Interviewer: What surface does this binder cover?

Designer: A largely hydrophobic, helical face of a protein-tyrosine-phosphatase from Notothenioidei, bordered by charged side chains. All structures and binding outcomes here are computed, not measured.

Interviewer: The target sequence is: MLQLCQVTRSLFISNCRSACSEELLQRENITFVINVSKKQPFPADVQRWQTLRIPVYDDPNEDLLSHFDRSADSIQQEALRGGRSLVYCKNGRSRSATICIAYLMKHREMKLFEAKLVRNI

The starting minibinder, our first reference, is: MSEEEIIDMLKRQLPLMEKLAEKGYSASGFKPAFEFLLSFISRYDVENPPEFHKRIIPILKRAYEKLKEKFQ

Predicted structure:
């Protein structure tokens, strides 16, 4: 199933197959596309979006840490100017989630309801 | 996503959150990222939820306490 999973009002995460659906990106008003891979493609009509490639393998030994400040700041800048960002990797489960975590830790405050949910773990 | 893949993801992502805390990421602390991670994994059905929860709750509690101490 093709889908973009919402992380915040202005941030989405997906796998590559979903990120390459131009219809999905247009429907969700995506303005900035972050590709966290060395080999996965961008959407076919890439000139329609601002893009950033973070060229890392899906490898536990890859040092993603060096990319966190720039990527997290880029996501925040896009949110502040009213845009909506999509972060993806091949499967949408590891590399892209890591970038989302870095953004959230650097720039986002927790909602009261979400704080209660964390307490119950 | 399988139960083993979820556990593998937790084992990768939780130490990363600890490293980010050490690097000084602190605008809102760790809680929004921890909530994202919990929400992200809850999207996947597991075969035996009670047994799976017994496996992951200690991992999550340990990580939460370490992060809580770092930000307070």
């Amino acid at each position: 199933m093709l889908q973009l999973c919402q992380v915040t009002r202005s941030l989405f995460i997906s796998n590559c197959r979903s990120a390459c659906s131009e219809e999905l990106l247009q429907r969700e008003n995506i303005t900035f596309v972050i590709n966290v891979s060395k080999k996965q493609p961008f959407p076919a009509d890439v000139q329609r979006w601002q893009t950033l490639r973070i060229p890392v393998y899906d490898d536990p030994n890859e040092d993603l840490l060096s990319h966190f400040d720039r990527s997290a700041d880029s996501i925040q800048q896009e949110a502040l100017r009213g845009g909506r960002s999509l972060v993806y990797c091949k499967n949408g489960r590891s590399r892209s989630a890591t970038i989302c975590i870095a953004y959230l830790m650097k720039h986002r405050e927790m909602k009261l309801f979400e704080a209660k949910l964390v307490r119950n773990i | 996503m399988s139960e083993e893949e979820i556990i593998d993801m937790l084992k990768r992502q939780l130490p990363l959150m600890e490293k980010l805390a050490e690097k000084g990421y602190s605008a809102s602390g760790f809680k929004p990222a921890f909530e994202f991670l919990l929400s992200f994994i809850s999207r996947y059905d597991v075969e035996n939820p009670p047994e799976f929860h017994k496996r992951i709750i200690p991992i999550l509690k340990r990580a939460y306490e370490k992060l809580k101490e770092k930000f307070q």

The opening round is E35D+F40L. In the binder's second helix, E35 touches target E114, and F40 touches target I13 and R93. Stronger, weaker or no change?

Designer: No change is predicted. D35 shifts to target F113, and L40 keeps only R93. The ring seems dispensable here.

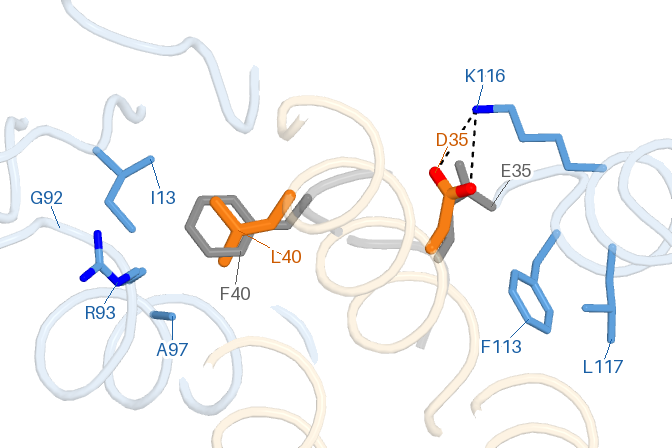
E35D+F40L near target I13, R93 and F113, with old side chains gray, new ones orange and target residues blue. These views use one predicted model apiece and draw its polar contacts as dashes; the discussion ignores those that don't recur across predictions.

Interviewer: In A33E+E35Y, the same E35 changes along with A33, which lies against target I101 and M105. Worth synthesizing for tighter binding?

Designer: No, predicted binding is far worse, and no reliable pose emerges. A charge against hydrophobic residues is a plausible cause, but the tyrosine could contribute.

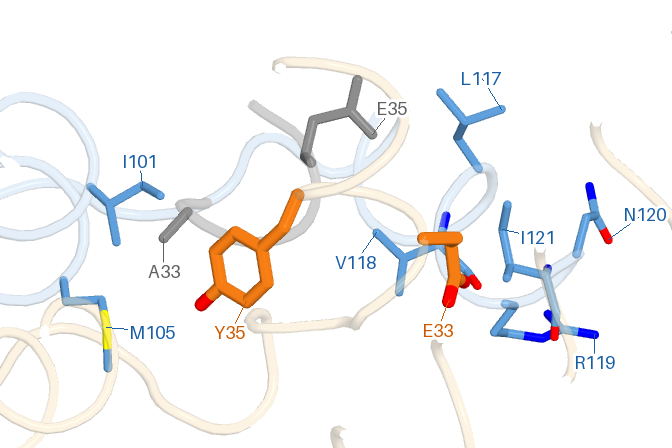
A33E+E35Y overlaid on the reference pose, near target I101, M105 and V118.

Interviewer: What does F30H+A33L do? Binder F30, also in the second helix, only grazes target M105.

Designer: It greatly loosens the predicted interaction, leaving the pose uncertain. Leucine may crowd alanine's space, or histidine may be too polar.

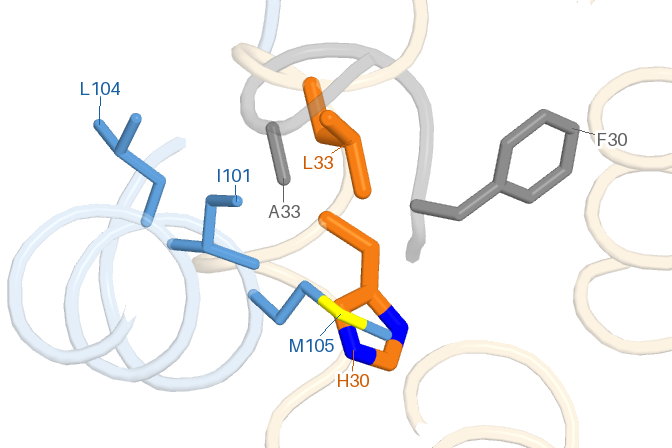
F30H+A33L overlaid on the reference pose, near target I101, L104 and M105.

Interviewer: L20V+E35D pairs that aspartate with an edit to first-helix L20, which rests on target F68, A102 and M105. True or false: this favors binding.

Designer: False; it is predicted to disfavor binding, with no dependable pose. E35D was tolerated earlier, so I suspect valine is too short to fill leucine's place.

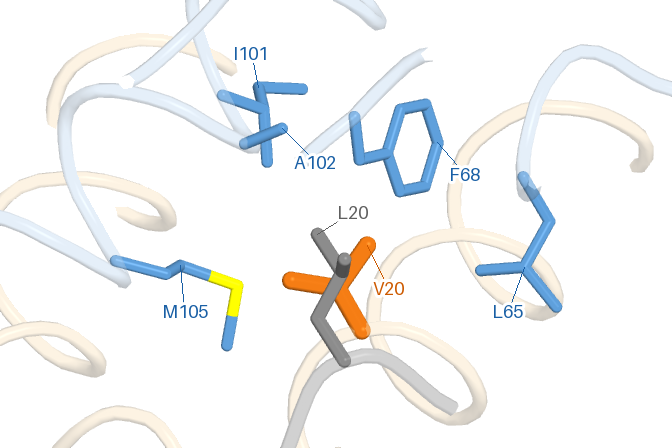
L20V near target F68, A102 and M105.

Interviewer: A63, in the binder's third helix, has no steady target contact. Is A63S stronger, weaker or unchanged?

Designer: Stronger in the prediction, so it becomes the reference. S63 makes no steady contact either. Binder F30 settles onto target M105 while some other contacts drop away, which doesn't explain the gain.

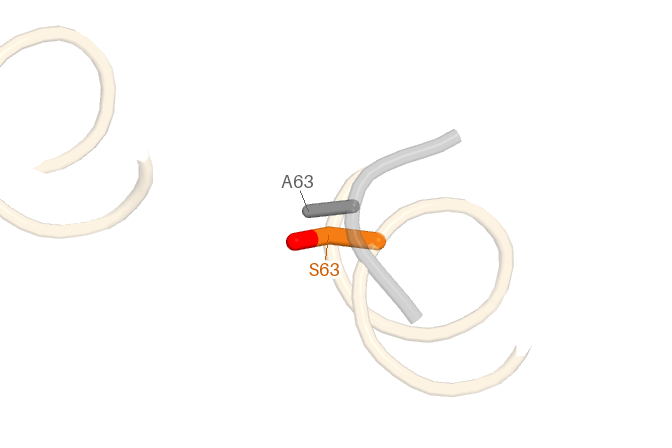
A63S, with no target residue close enough to draw.

Interviewer: Is M17V worth making? M17, in the first helix, packs against target I101 and M105.

Designer: No, it is expected to bind worse. Valine reaches both residues, but binder F30 loses target M105 and binder Q13 loses packing on target T98, despite gains elsewhere. Flexible methionine may fit better than a short, branched side chain.

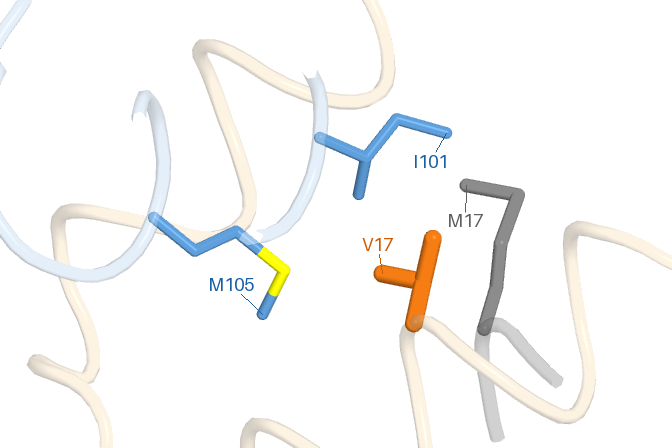
M17V beside target I101 and M105.

Interviewer: What does K23R+S26P do? First-helix K23 brushes target L65, and S26, in the following loop, has no steady partner.

Designer: It tightens the modelled interaction, and both edits join the reference. R23 packs against target L65 and P26 against target K106. Proline may also stiffen the loop, but neither edit is tested alone.

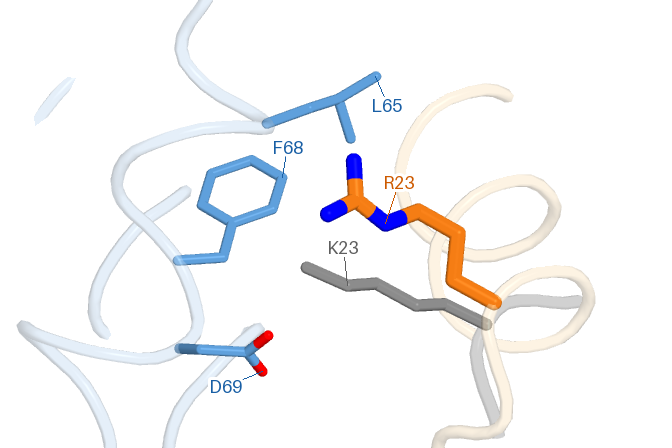
K23R near target L65, F68 and D69.

Interviewer: Now Q13F+R43G. First-helix Q13 hydrogen-bonds to target T98 and the S94 backbone, and touches I101. Second-helix R43 hydrogen-bonds to the backbone of target Q6. True or false: the pair favors binding.

Designer: True, by prediction, and both carry forward. F13 spreads across target S94, A97, T98 and I101, while G43 has no steady contact. Burying a ring may outweigh the lost hydrogen bonds, though the credit belongs to the pair.

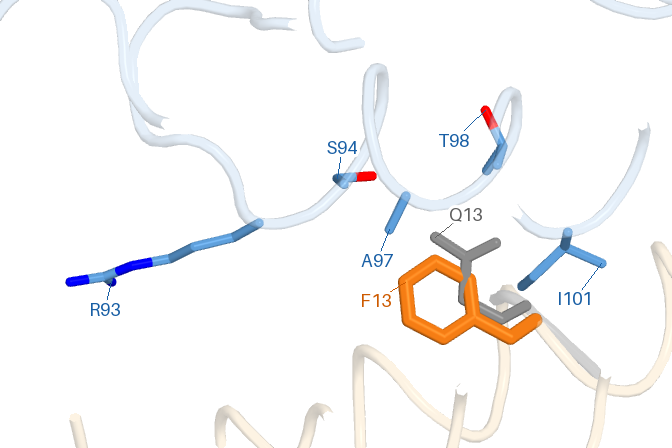
Q13F among target S94, A97, T98 and I101.

Interviewer: Stronger, weaker or unchanged for A33G+F40H? Binder A33 now skims target I101, L104 and M105, and F40 contacts target I13, R93 and A97.

Designer: Much weaker, as computed. G33 only grazes target L104. H40 loses target I13 but hydrogen-bonds to the R93 backbone. Binder P26 loses its packing, and binder S28 its hydrogen bond to target R108. Glycine may destabilize the second helix.

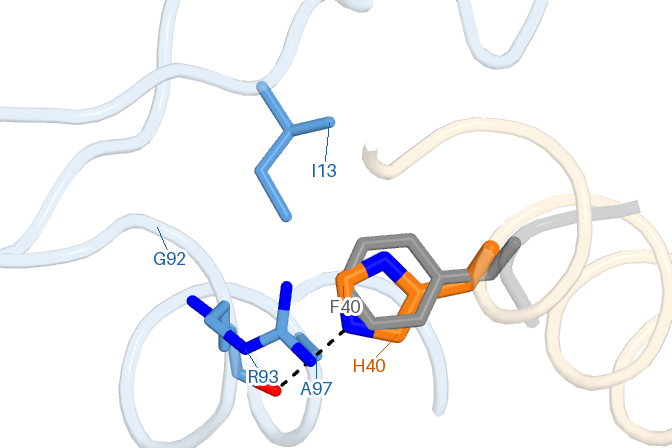
F40H near target I13, R93 and A97.

Interviewer: Would E35D+L38I be worth synthesizing? Binder E35 now lightly touches target M110, K111 and E114, and L38 sits against target I121.

Designer: Probably not; predicted binding looks unchanged. Neither new residue holds a steady contact, suggesting this edge contributes little.

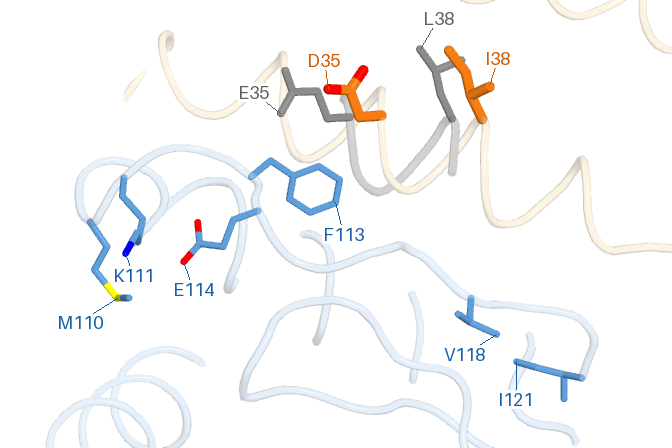
E35D+L38I near target K111, E114 and I121.

Interviewer: What does F40H+V46A do? It changes the ring on target I13, R93 and A97, plus a loop valine with no steady contact.

Designer: Nothing notable; the modelled interaction holds. H40 again bonds to the target's R93 backbone, perhaps offsetting the loss of I13, and A46 remains uninvolved.

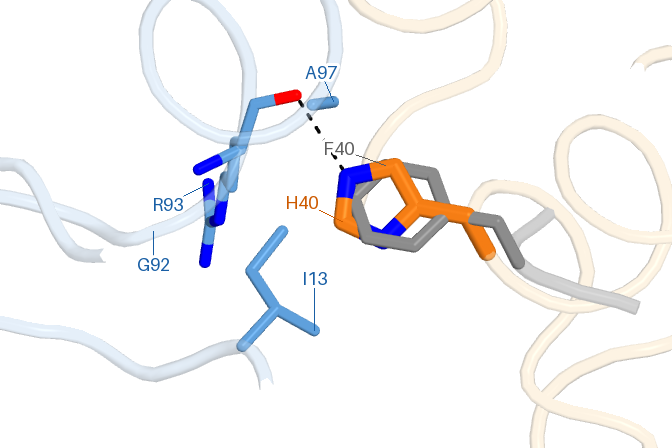
F40H beside target I13, R93 and A97.

Interviewer: Take L16E+Y25R. First-helix L16 contacts target F68 and T98. Loop residue Y25 hydrogen-bonds to target D69 and lies against A102, M105 and K106. True or false: this favors binding.

Designer: False; it is predicted to disfavor binding heavily, and no trustworthy pose appears. Both edits put charges into hydrophobic packing, so either could be responsible.

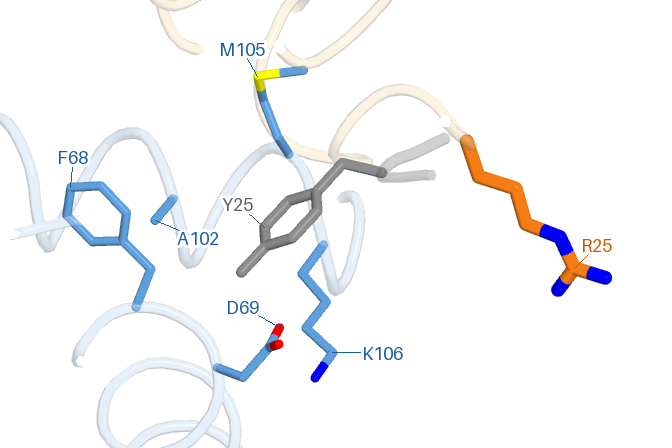
Y25R overlaid on the reference pose, near target D69, M105 and K106.

Interviewer: E35S alone replaces that light contact with target M110, K111 and E114. Stronger, weaker or unchanged?

Designer: Unchanged, in the model. Serine grazes target L117, V118 and I121 instead, so the glutamate's charge seems unnecessary.

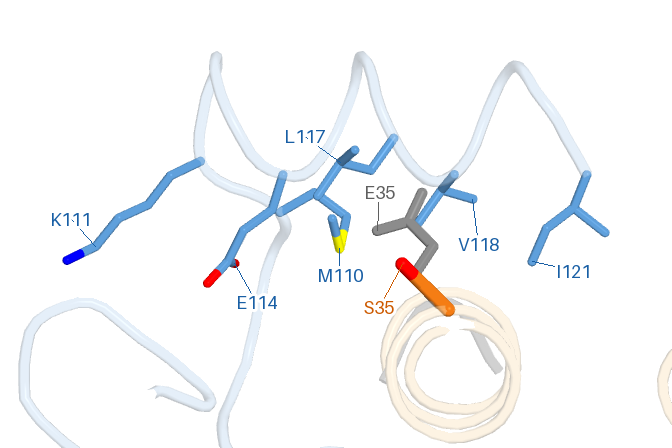
E35S near target K111, E114, L117 and V118.

Interviewer: Is S28E+E35S worth making? It adds an edit to second-helix S28, which hydrogen-bonds to target R108.

Designer: Probably not; expected binding is about the same. E28 packs against target R108 without the hydrogen bond, and S35 touches target K111. Opposite charges side by side bring no evident gain.

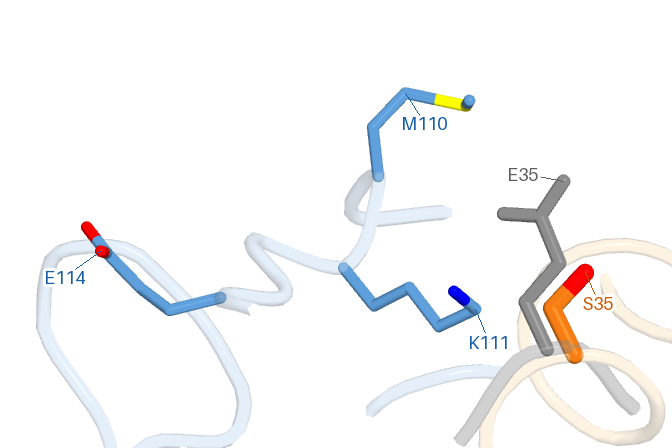
E35S near target M110, K111 and E114.

Interviewer: What does F40H do by itself, at that site on target I13, R93 and A97?

Designer: The predicted interaction holds. Histidine keeps target R93 and A97 and makes the same backbone hydrogen bond. That points to A33G as the likely source of the large loss when they were paired.

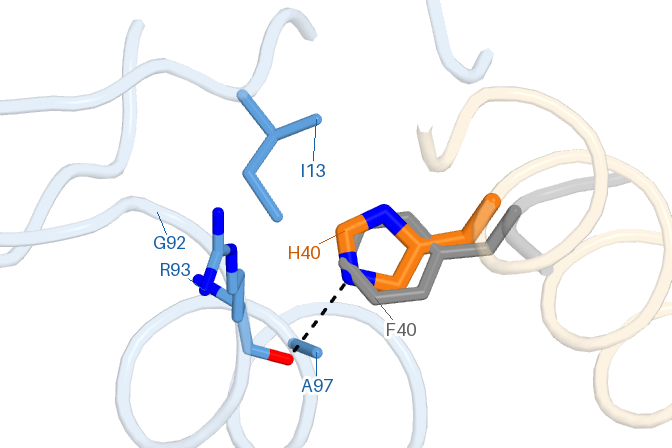
F40H with target I13, G92, R93 and A97.

Interviewer: Binder F30 now packs against target M105. True or false: F30E favors binding.

Designer: False; the prediction is far worse. Glutamate hardly reaches M105, and binder R12 loses its salt bridge to target D58, while binder M1 and M9 leave target R93. Such distant losses suggest the ring supports the binder's fold or placement.

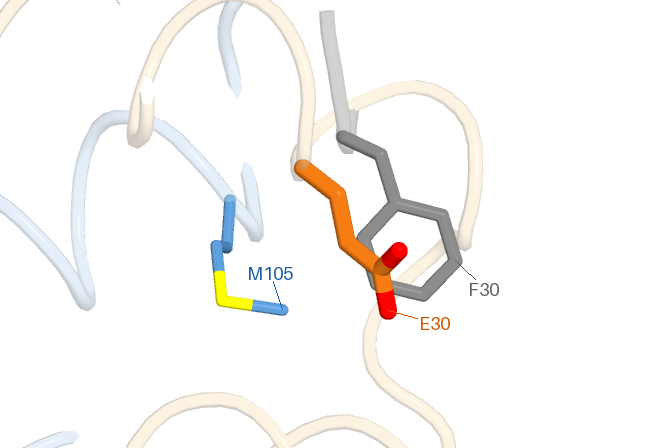
F30E beside target M105.

Interviewer: Y25T replaces the tyrosine spanning target D69, A102, M105 and K106. Stronger, weaker or unchanged?

Designer: Much weaker, by prediction. Threonine retains only target M105. Binder R23 gains a salt bridge to target D69, but that apparently cannot replace the ring's packing and the hydroxyl's reach.

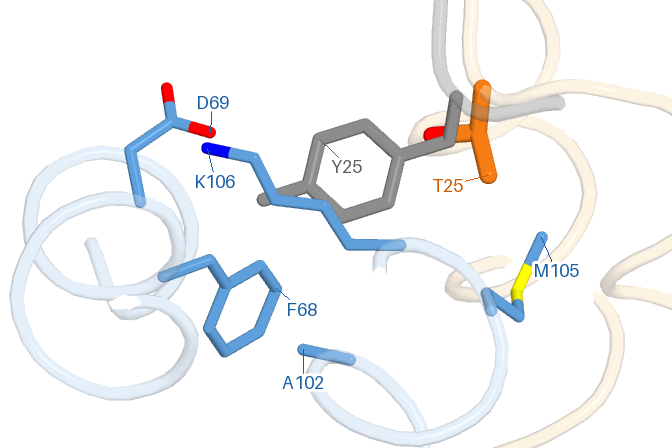
Y25T near target D69, A102, M105 and K106.

Interviewer: Which design comes out best?

Designer: The one carrying Q13F+K23R+S26P+R43G+A63S. It has a confidently modelled interface and is predicted to bind far better than the start.

Its sequence is: MSEEEIIDMLKRFLPLMEKLAERGYPASGFKPAFEFLLSFISGYDVENPPEFHKRIIPILKRSYEKLKEKFQ

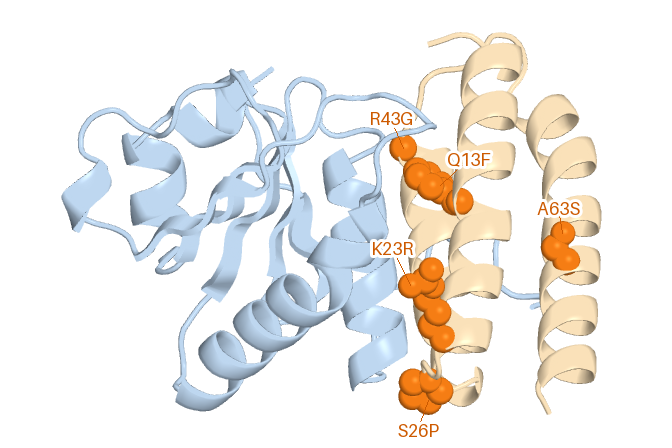
The final complex, with the target pale blue, the binder pale orange and side chains that differ from the start as orange spheres.

Interviewer: What does this target want from a binder?

Designer: The predictions favor hydrophobic coverage of target F68, A97, I101, A102 and M105. Binder F13, L16, M17, L20 and F30 supply much of it, along with F36, which is never edited. The clearest single-edit evidence supports methionine at binder position 17, phenylalanine at 30, and tyrosine at 25, whose hydroxyl reaches target D69. At the rim, binder R23 and P26 are favored as a pair.

Alanine looks safest at binder position 33, though its replacements all come with a second edit. Position 35 accepts aspartate or serine, and 40 accepts leucine or histidine, without predicted gain. The predictions argue against putting charges into the hydrophobic patch or shortening the side chains that fill it.